The starting design is a 123-residue nanobody (VHH) that sits against an acidic surface of its target, an LSM domain-containing protein. Every structure and every effect on binding described here is predicted by computation, not measured.

Target sequence: MKLWEYVGKKIKVTCIEGETIQGKCNGYTQELDNEPEIASITIDAGDIDYEIYENEIAKIEIVE

Starting nanobody: EVQLVESGGRLVRTGGSLRLSCAASGFIDSIRHIGWFRQAPGKEREVVAAISMRIHLKWHADFVKGRFTISRDNAKNTVYLQMNSLKPEDTAVYYCAASLLLNPHRESDFAYWGQGTQVTVSS

Co-folded model of the target and the binder:
């Protein structure tokens, strides 16, 4: 999945266990910079920043 | 039926570091998220960070950006808050809380609460 292509976009993420997150994707971390070594994105949902790893993502939708 | 016990709060100097612990016990299989809240004297309780107990999903409030990191140890049913670069405005009682909800966002979404641990940051 090309997670870095979502940086700068407003997205809705559905996680494999059903959690949903919506906000602006404002960061991407490659596998080698993470523990465990799995890429992740950060999502700015207003006063809160989320971080989610690629293996937990079921779907990403760009929203307007 | 869920008990949360915070520990680790103490007096530290500005710029110092502190690690809070939240031990969960009882009927914990239904817990979806554990989070940290704080309440300074005369202020409303505010969310600091939360972490999913099931997937690699966590979030932090903007005002702790880069300074605080939430983590968990599932083998010990314990959630941690690592607090770095502490400021006097971080002085508060810190509460651990648990949510049964899939998408908790605010204080009312958390059903179980610890008794709190005092963090004091001196100049």
């Amino acid at each position: 999945m090309k997670l870095w292509e979502y940086v700068g976009k407003k997205i809705k993420v559905t996680c494999i266990e059903g959690e949903t997150i919506q906000g602006k994707c404002n960061g991407y971390t490659q596998e080698l910079d993470n523990e465990p070594e799995i890429a992740s994105i950060t999502i700015d949902a207003g006063d809160i920043d989320y971080e989610i790893y690629e293996n937990e993502i079921a779907k990403i939708e760009i929203v307007e | 039926e869920v008990q949360l016990v915070e520990s680790g709060g103490r007096l530290v100097r500005t710029g110092g570091s502190l690690r809070l612990s939240c031990a969960a016990s009882g009927f914990i299989d239904s817990i979806r998220h554990i989070g940290w809240f704080r309440q300074a004297p005369g202020k409303e309780r505010e969310v600091v960070a939360a972490i999913s107990m099931r997937i690699h999903l966590k979030w932090h409030a903007d005002f702790v950006k880069g300074r605080f990191t939430i983590s968990r140890d599932n083998a010990k049913n314990t959630v941690y808050l690592q607090m770095n670069s502490l400021k006097p405005e971080d002085t508060a009682v810190y509460y651990c809380a648990a949510s049964l909800l899939l998408n908790p966002h605010r204080e009312s979404d958390f059903a179980y609460w610890g008794q709190g641990t005092q963090v004091t940051v001196s100049s």

Residues are numbered sequentially along each chain. The binder's CDR2 and adjoining framework run alongside a target strand: His56, Lys58, His60 and Asp62 make backbone hydrogen bonds with target Tyr53, Glu51, Asp49 and Asp47, respectively. Binder Ile55, Leu57 and Trp59 add nonpolar packing, while Arg32, Arg54 and Lys58 form salt bridges with target Glu19, Glu17 and Glu51. From CDR3, Leu102, Asn103 and His105 reach the target's Gly18 to Thr20 stretch and Tyr50.

Each round mutates the best design so far, called the incumbent.

Round 1 puts lysine in place of Ser52 in CDR2, and predicted binding is weaker. The serine only grazes target Glu19. A positive charge might seem to suit that neighbor, but the mutant cannot be placed reliably on the target, so the cause stays unclear. Serine remains.

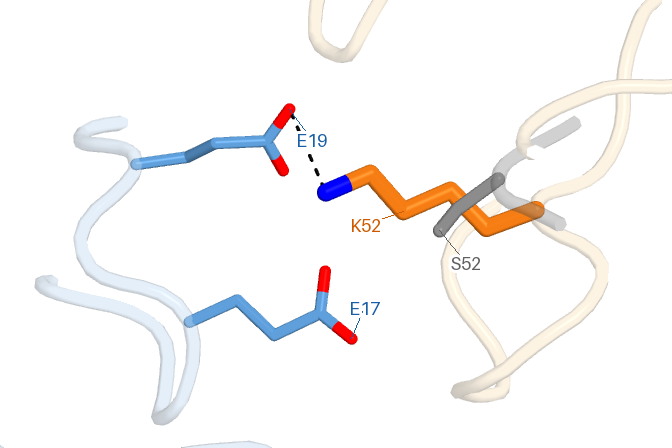
Lysine in place of Ser52 near target Glu17 and Glu19, with the old side chain gray, the new one orange and target residues blue. The close-ups each come from a single predicted structure, whose polar contacts are dashed; only those that persist from model to model count as bonds in the text.

Round 2 combines tyrosine in place of Arg32, arginine in place of Lys58 and glutamine in place of Asn103, a set computed to be unfavorable. The original residues supply salt bridges to target Glu19 and Glu51 and a hydrogen bond to the backbone of Thr20. The mutant has no dependable bound structure, and no single mutation can be blamed. All are dropped.

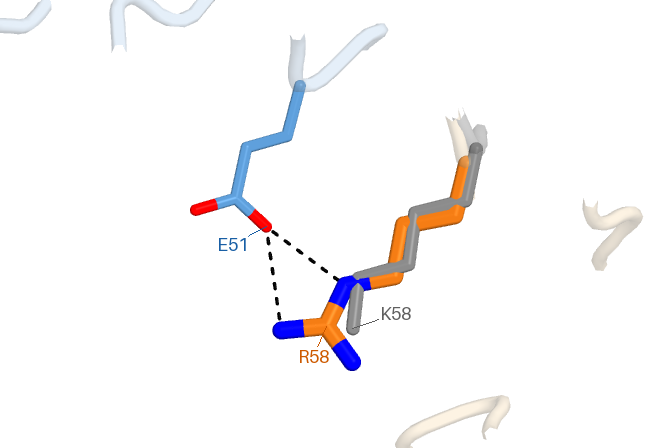
Arginine in place of Lys58, with target Glu51.

With leucine in place of Ile55, tyrosine in place of His56 and serine in place of His105, round 3 lowers predicted affinity. In the incumbent, Ile55 lies against target Cys15, Glu17, Glu19 and Glu56, His56 rests on target Pro36, Tyr53 and Glu56, and His105 hydrogen-bonds to target Tyr50. Reshaping so much at once may spoil the fit, though where the new side chains sit is uncertain. The starting design stands.

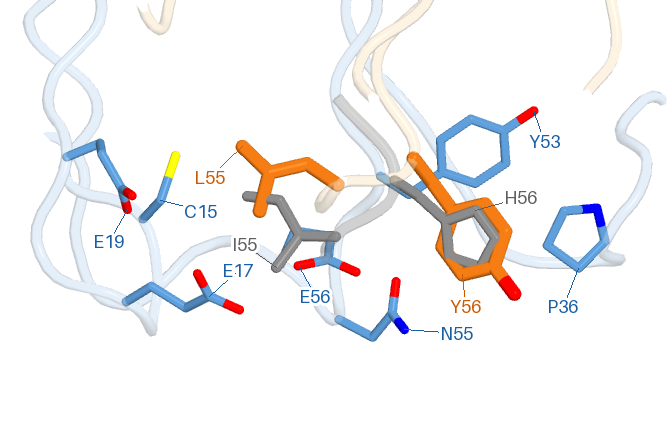
Leucine in place of Ile55 and tyrosine in place of His56, near target Cys15, Pro36, Tyr53 and Glu56.

Round 4 tries tyrosine in place of Ile55 alone, which is predicted to destabilize the complex. No trustworthy pose emerges. The space that isoleucine fills between target Cys15 and the nearby glutamates may be too tight for an aromatic ring, and isoleucine stays.

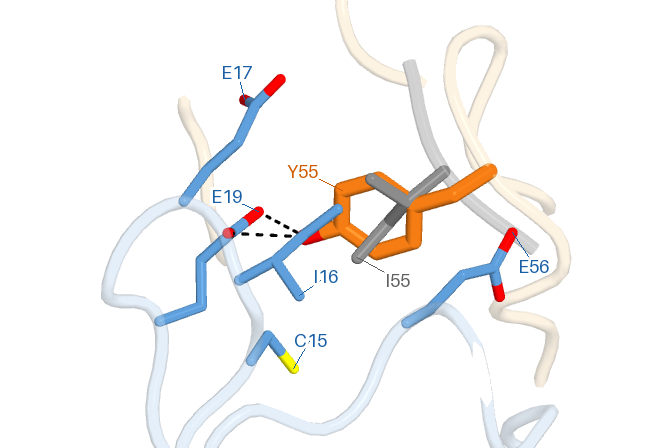
Tyrosine in place of Ile55, among target Cys15, Glu17, Glu19 and Glu56.

In round 5, with methionine in place of His105 in CDR3, the modelled interface improves. The hydrogen bond to target Tyr50 disappears, methionine finds no lasting partner, and binder Arg54 stops packing against target Glu17. These contacts do not explain the gain, but the mutant becomes the incumbent.

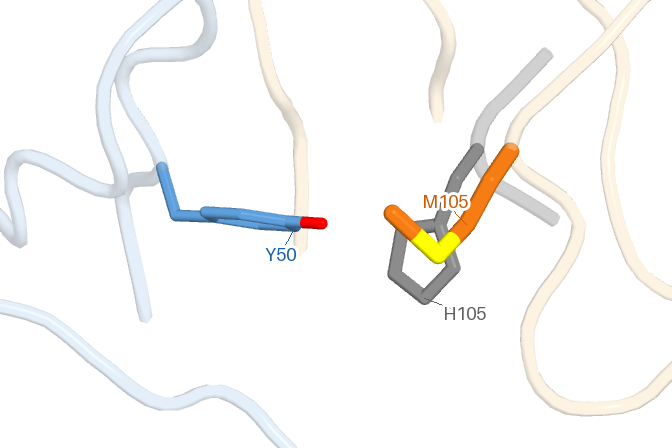
Methionine in place of His105, with target Tyr50.

Round 6 brings arginine in place of Lys58, isoleucine in place of Leu101 and glycine in place of Pro104, and predicted binding is much stronger. Arginine keeps the backbone hydrogen bond and salt bridge to target Glu51, though not lysine's packing. Neither CDR3 position touches the target consistently, before or after. Elsewhere, binder Arg32 gains a salt bridge to target Glu17, and binder Met105 settles against target Glu19 as binder Ile55 leaves it. Exchanging rigid proline for flexible glycine may let the loop adjust, but this round cannot divide the credit. All three mutations are carried forward.

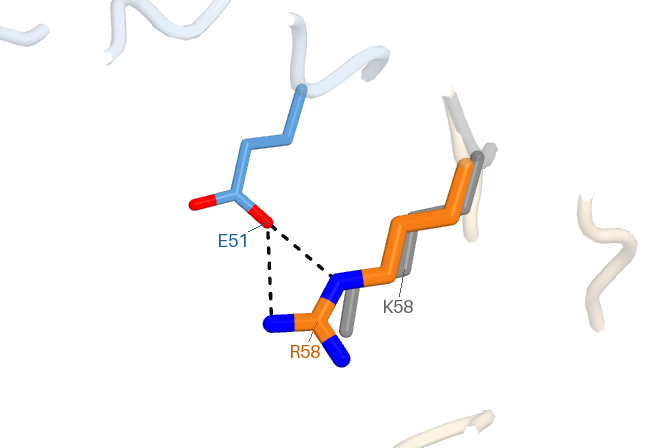
Arginine in place of Lys58, beside target Glu51.

Round 7 puts lysine back in place of Arg58, and predicted affinity is lower. Lysine retains the backbone bond and salt bridge to target Glu51 and even packs against it again. This reversal isolates position 58, showing that arginine contributes in the current design, perhaps because its broad guanidinium group pairs better with a carboxylate. Arg58 is kept.

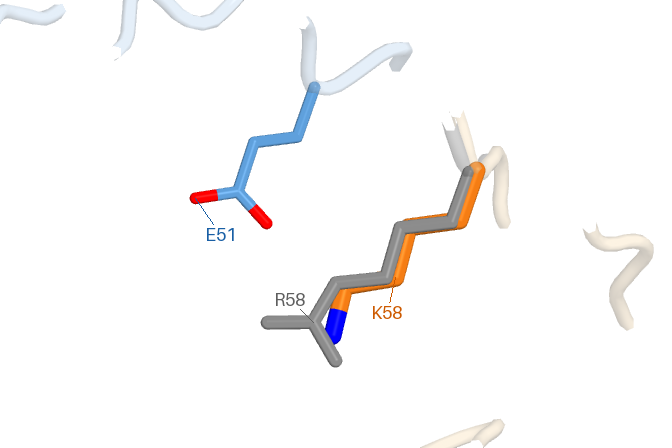
Lysine in place of Arg58, with target Glu51.

Arginine in place of Leu57, the CDR2 mutation of round 8, is computed to be strongly unfavorable. Leucine nestles against target Glu19, Ile21 and Ile52, whereas the mutant has no convincing placement. The likely problem is a long, charged side chain pushed against the isoleucines, a cost that nearby glutamates apparently cannot repay. The incumbent is unchanged.

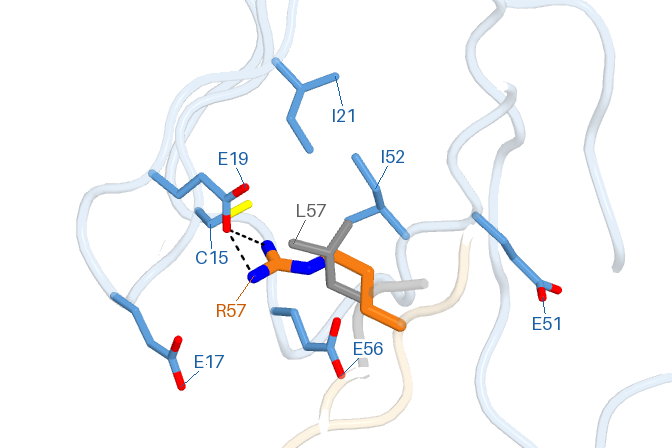
Arginine in place of Leu57, near target Glu19, Ile21 and Ile52.

Round 9 sets leucine in place of Arg58, and the modelled interface deteriorates. Leucine keeps the backbone bond and lies against target Glu51, but cannot form a salt bridge. Binder Arg32 also loses its bridge to target Glu19. New packing by binder Ile55 and Met105, on target Glu19 and Tyr50 respectively, seems not to make up for the lost charge pairing, so arginine remains.

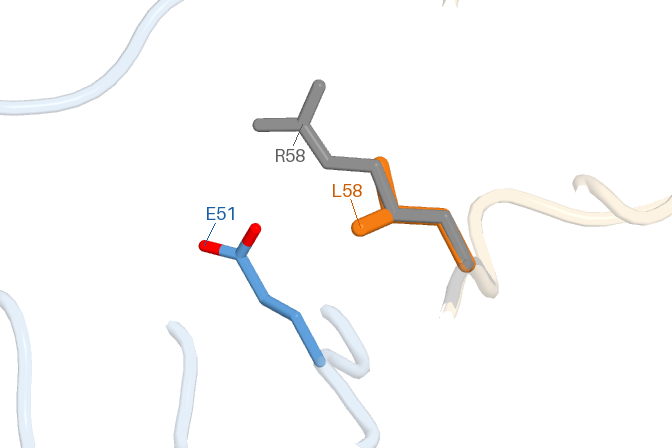
Leucine in place of Arg58, with target Glu51.

Isoleucine in place of Met105, in round 10, makes predicted binding much weaker. Methionine rests on target Glu19, while isoleucine merely brushes Tyr50. Binder Arg32 loses its salt bridges to target Glu17 and Glu19, and binder Asp62 comes close to the like charges of target Asp44 and Asp47. The stiffer, beta-branched side chain may shift how the whole nanobody sits. Methionine is retained.

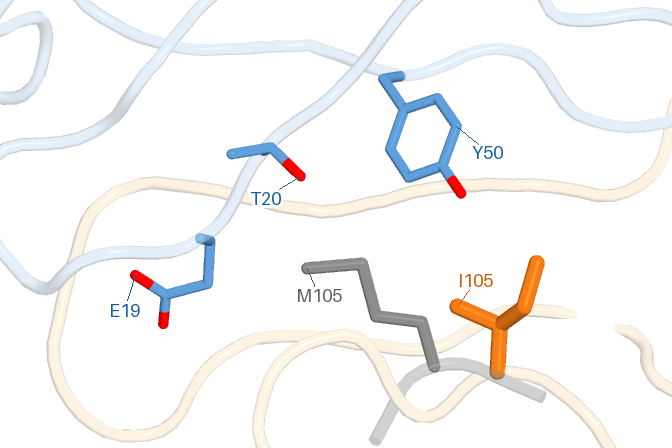
Isoleucine in place of Met105, with target Glu19, Thr20 and Tyr50.

Round 11 introduces asparagine in place of Arg54 in CDR2 and is predicted to destabilize the complex greatly. The salt bridge to target Glu17 gives way to a hydrogen bond and packing. Binder Arg32 gains a bond to that glutamate's backbone, and binder His33 engages target Glu19. These added contacts apparently cannot substitute for arginine's charge, and the mutation is discarded.

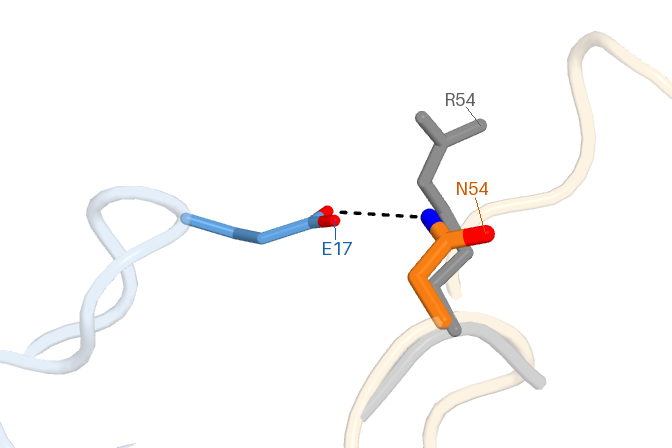
Asparagine in place of Arg54, with target Glu17.

In round 12, isoleucine in place of Leu102 in CDR3 gives higher predicted affinity. Both side chains lie against target Gly18 and Glu19, so the contacts reveal no cause, although the different branching could fit this surface more snugly. Ile102 joins the incumbent.

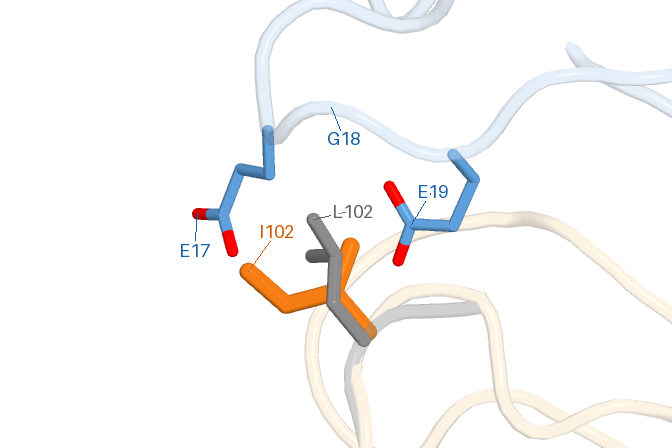
Isoleucine in place of Leu102, near target Glu17, Gly18 and Glu19.

Round 13 tests methionine in place of Leu57, and predicted binding is essentially unchanged. Methionine covers the same target residues, Glu19, Ile21 and Ile52. Meanwhile binder Met105 reaches target Ile21, and binder Asp62 approaches the negative charge of target Asp47. Taken with round 8, this suggests that position 57 tolerates some change of shape if it stays nonpolar. The incumbent keeps leucine.

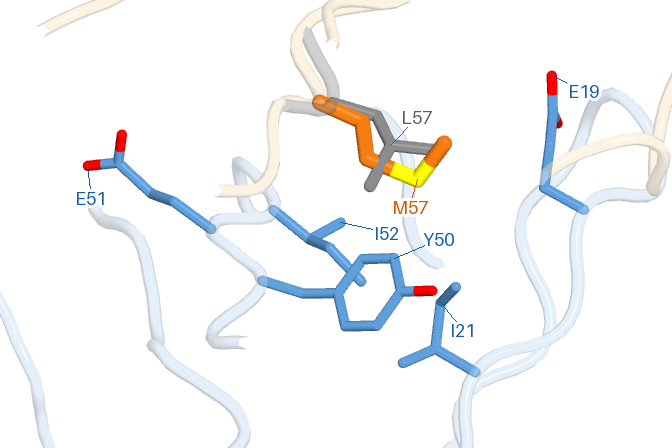
Methionine in place of Leu57, among target Glu19, Ile21 and Ile52.

With glycine in place of Arg54 in round 14, the modelled interface deteriorates sharply. By now arginine makes only glancing contact with target Glu17, as does glycine, so direct contacts do not account for the loss. Both asparagine and glycine remove a positive charge, which points to longer-range attraction to the acidic target as a possible reason. Arg54 stays.

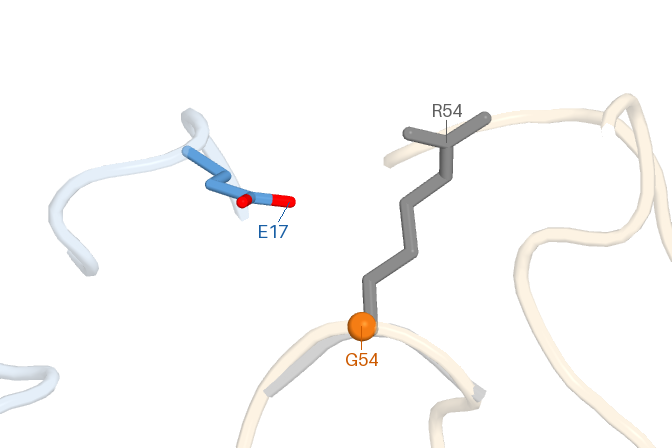
Glycine in place of Arg54, with target Glu17.

Round 15 puts tyrosine in place of His33 in CDR1, a mutation predicted to stabilize the complex. Histidine simply leans on target Glu19, while tyrosine keeps that packing and adds a hydrogen bond, plausibly thanks to its longer reach. Binder Ile102 gives up its own contact with that glutamate. Tyr33 is adopted.

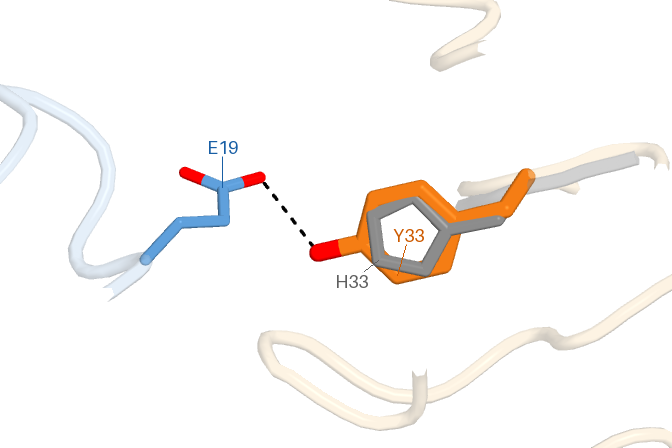
Tyrosine in place of His33, with target Glu19.

Phenylalanine in place of Trp59 in CDR2 lowers predicted affinity in round 16. Either ring rests on target Ile48 and Tyr50, but the smaller one probably covers them less fully. The surroundings also rearrange: binder Met105 moves from target Glu19 to Tyr50, and binder Ile55 and Lys65 pick up target Glu19 and Asp49, respectively. Tryptophan is retained.

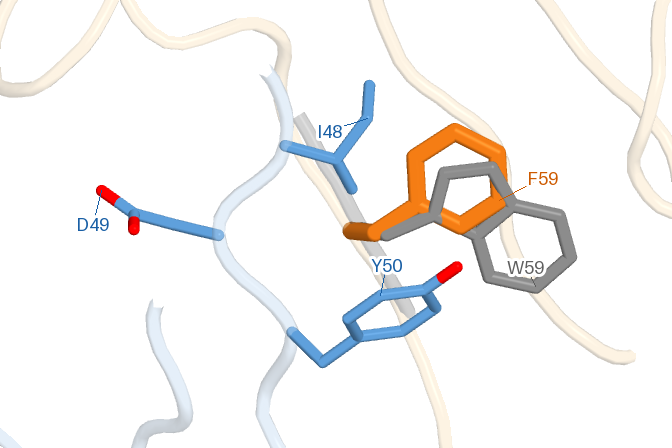
Phenylalanine in place of Trp59, with target Ile48, Asp49 and Tyr50.

The best design overall is the incumbent from round 15, which differs from the start by Tyr33, Arg58, Ile101, Ile102, Gly104 and Met105. Its predicted binding is much stronger than the starting nanobody's, and its interface is modelled with confidence.

Final nanobody: EVQLVESGGRLVRTGGSLRLSCAASGFIDSIRYIGWFRQAPGKEREVVAAISMRIHLRWHADFVKGRFTISRDNAKNTVYLQMNSLKPEDTAVYYCAASLIINGMRESDFAYWGQGTQVTVSS

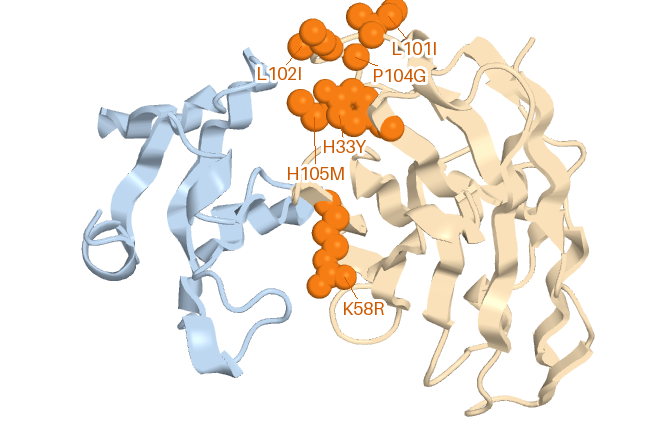
The whole final complex, with the target pale blue, the binder pale orange and side chains that differ from the start as orange spheres.

Against this target, the predictions favor a binder whose positions 56, 58, 60 and 62 pair with the target backbone from Asp47 to Tyr53. Along that stretch they favor nonpolar side chains of suitable size: isoleucine over tyrosine at 55, leucine or methionine at 57, and tryptophan over phenylalanine at 59. Facing the target's glutamates, they prefer arginine at binder positions 54 and 58 and a hydrogen-bonding tyrosine at 33. Binder Arg32, His56 and Asn103 also hold the modelled interface, though none is tested alone. In CDR3, the preferred residues are isoleucine at 102 and flexible methionine at 105, while the separate value of Ile101 and Gly104 is unknown.

The changes to avoid most, by these predictions, are removing the arginine at binder position 54, putting isoleucine at 105 and bringing a charged side chain into 57. Even on this acidic surface, positive charge is favored only in particular places: lysine at 52 and arginine at 57 both weaken predicted binding.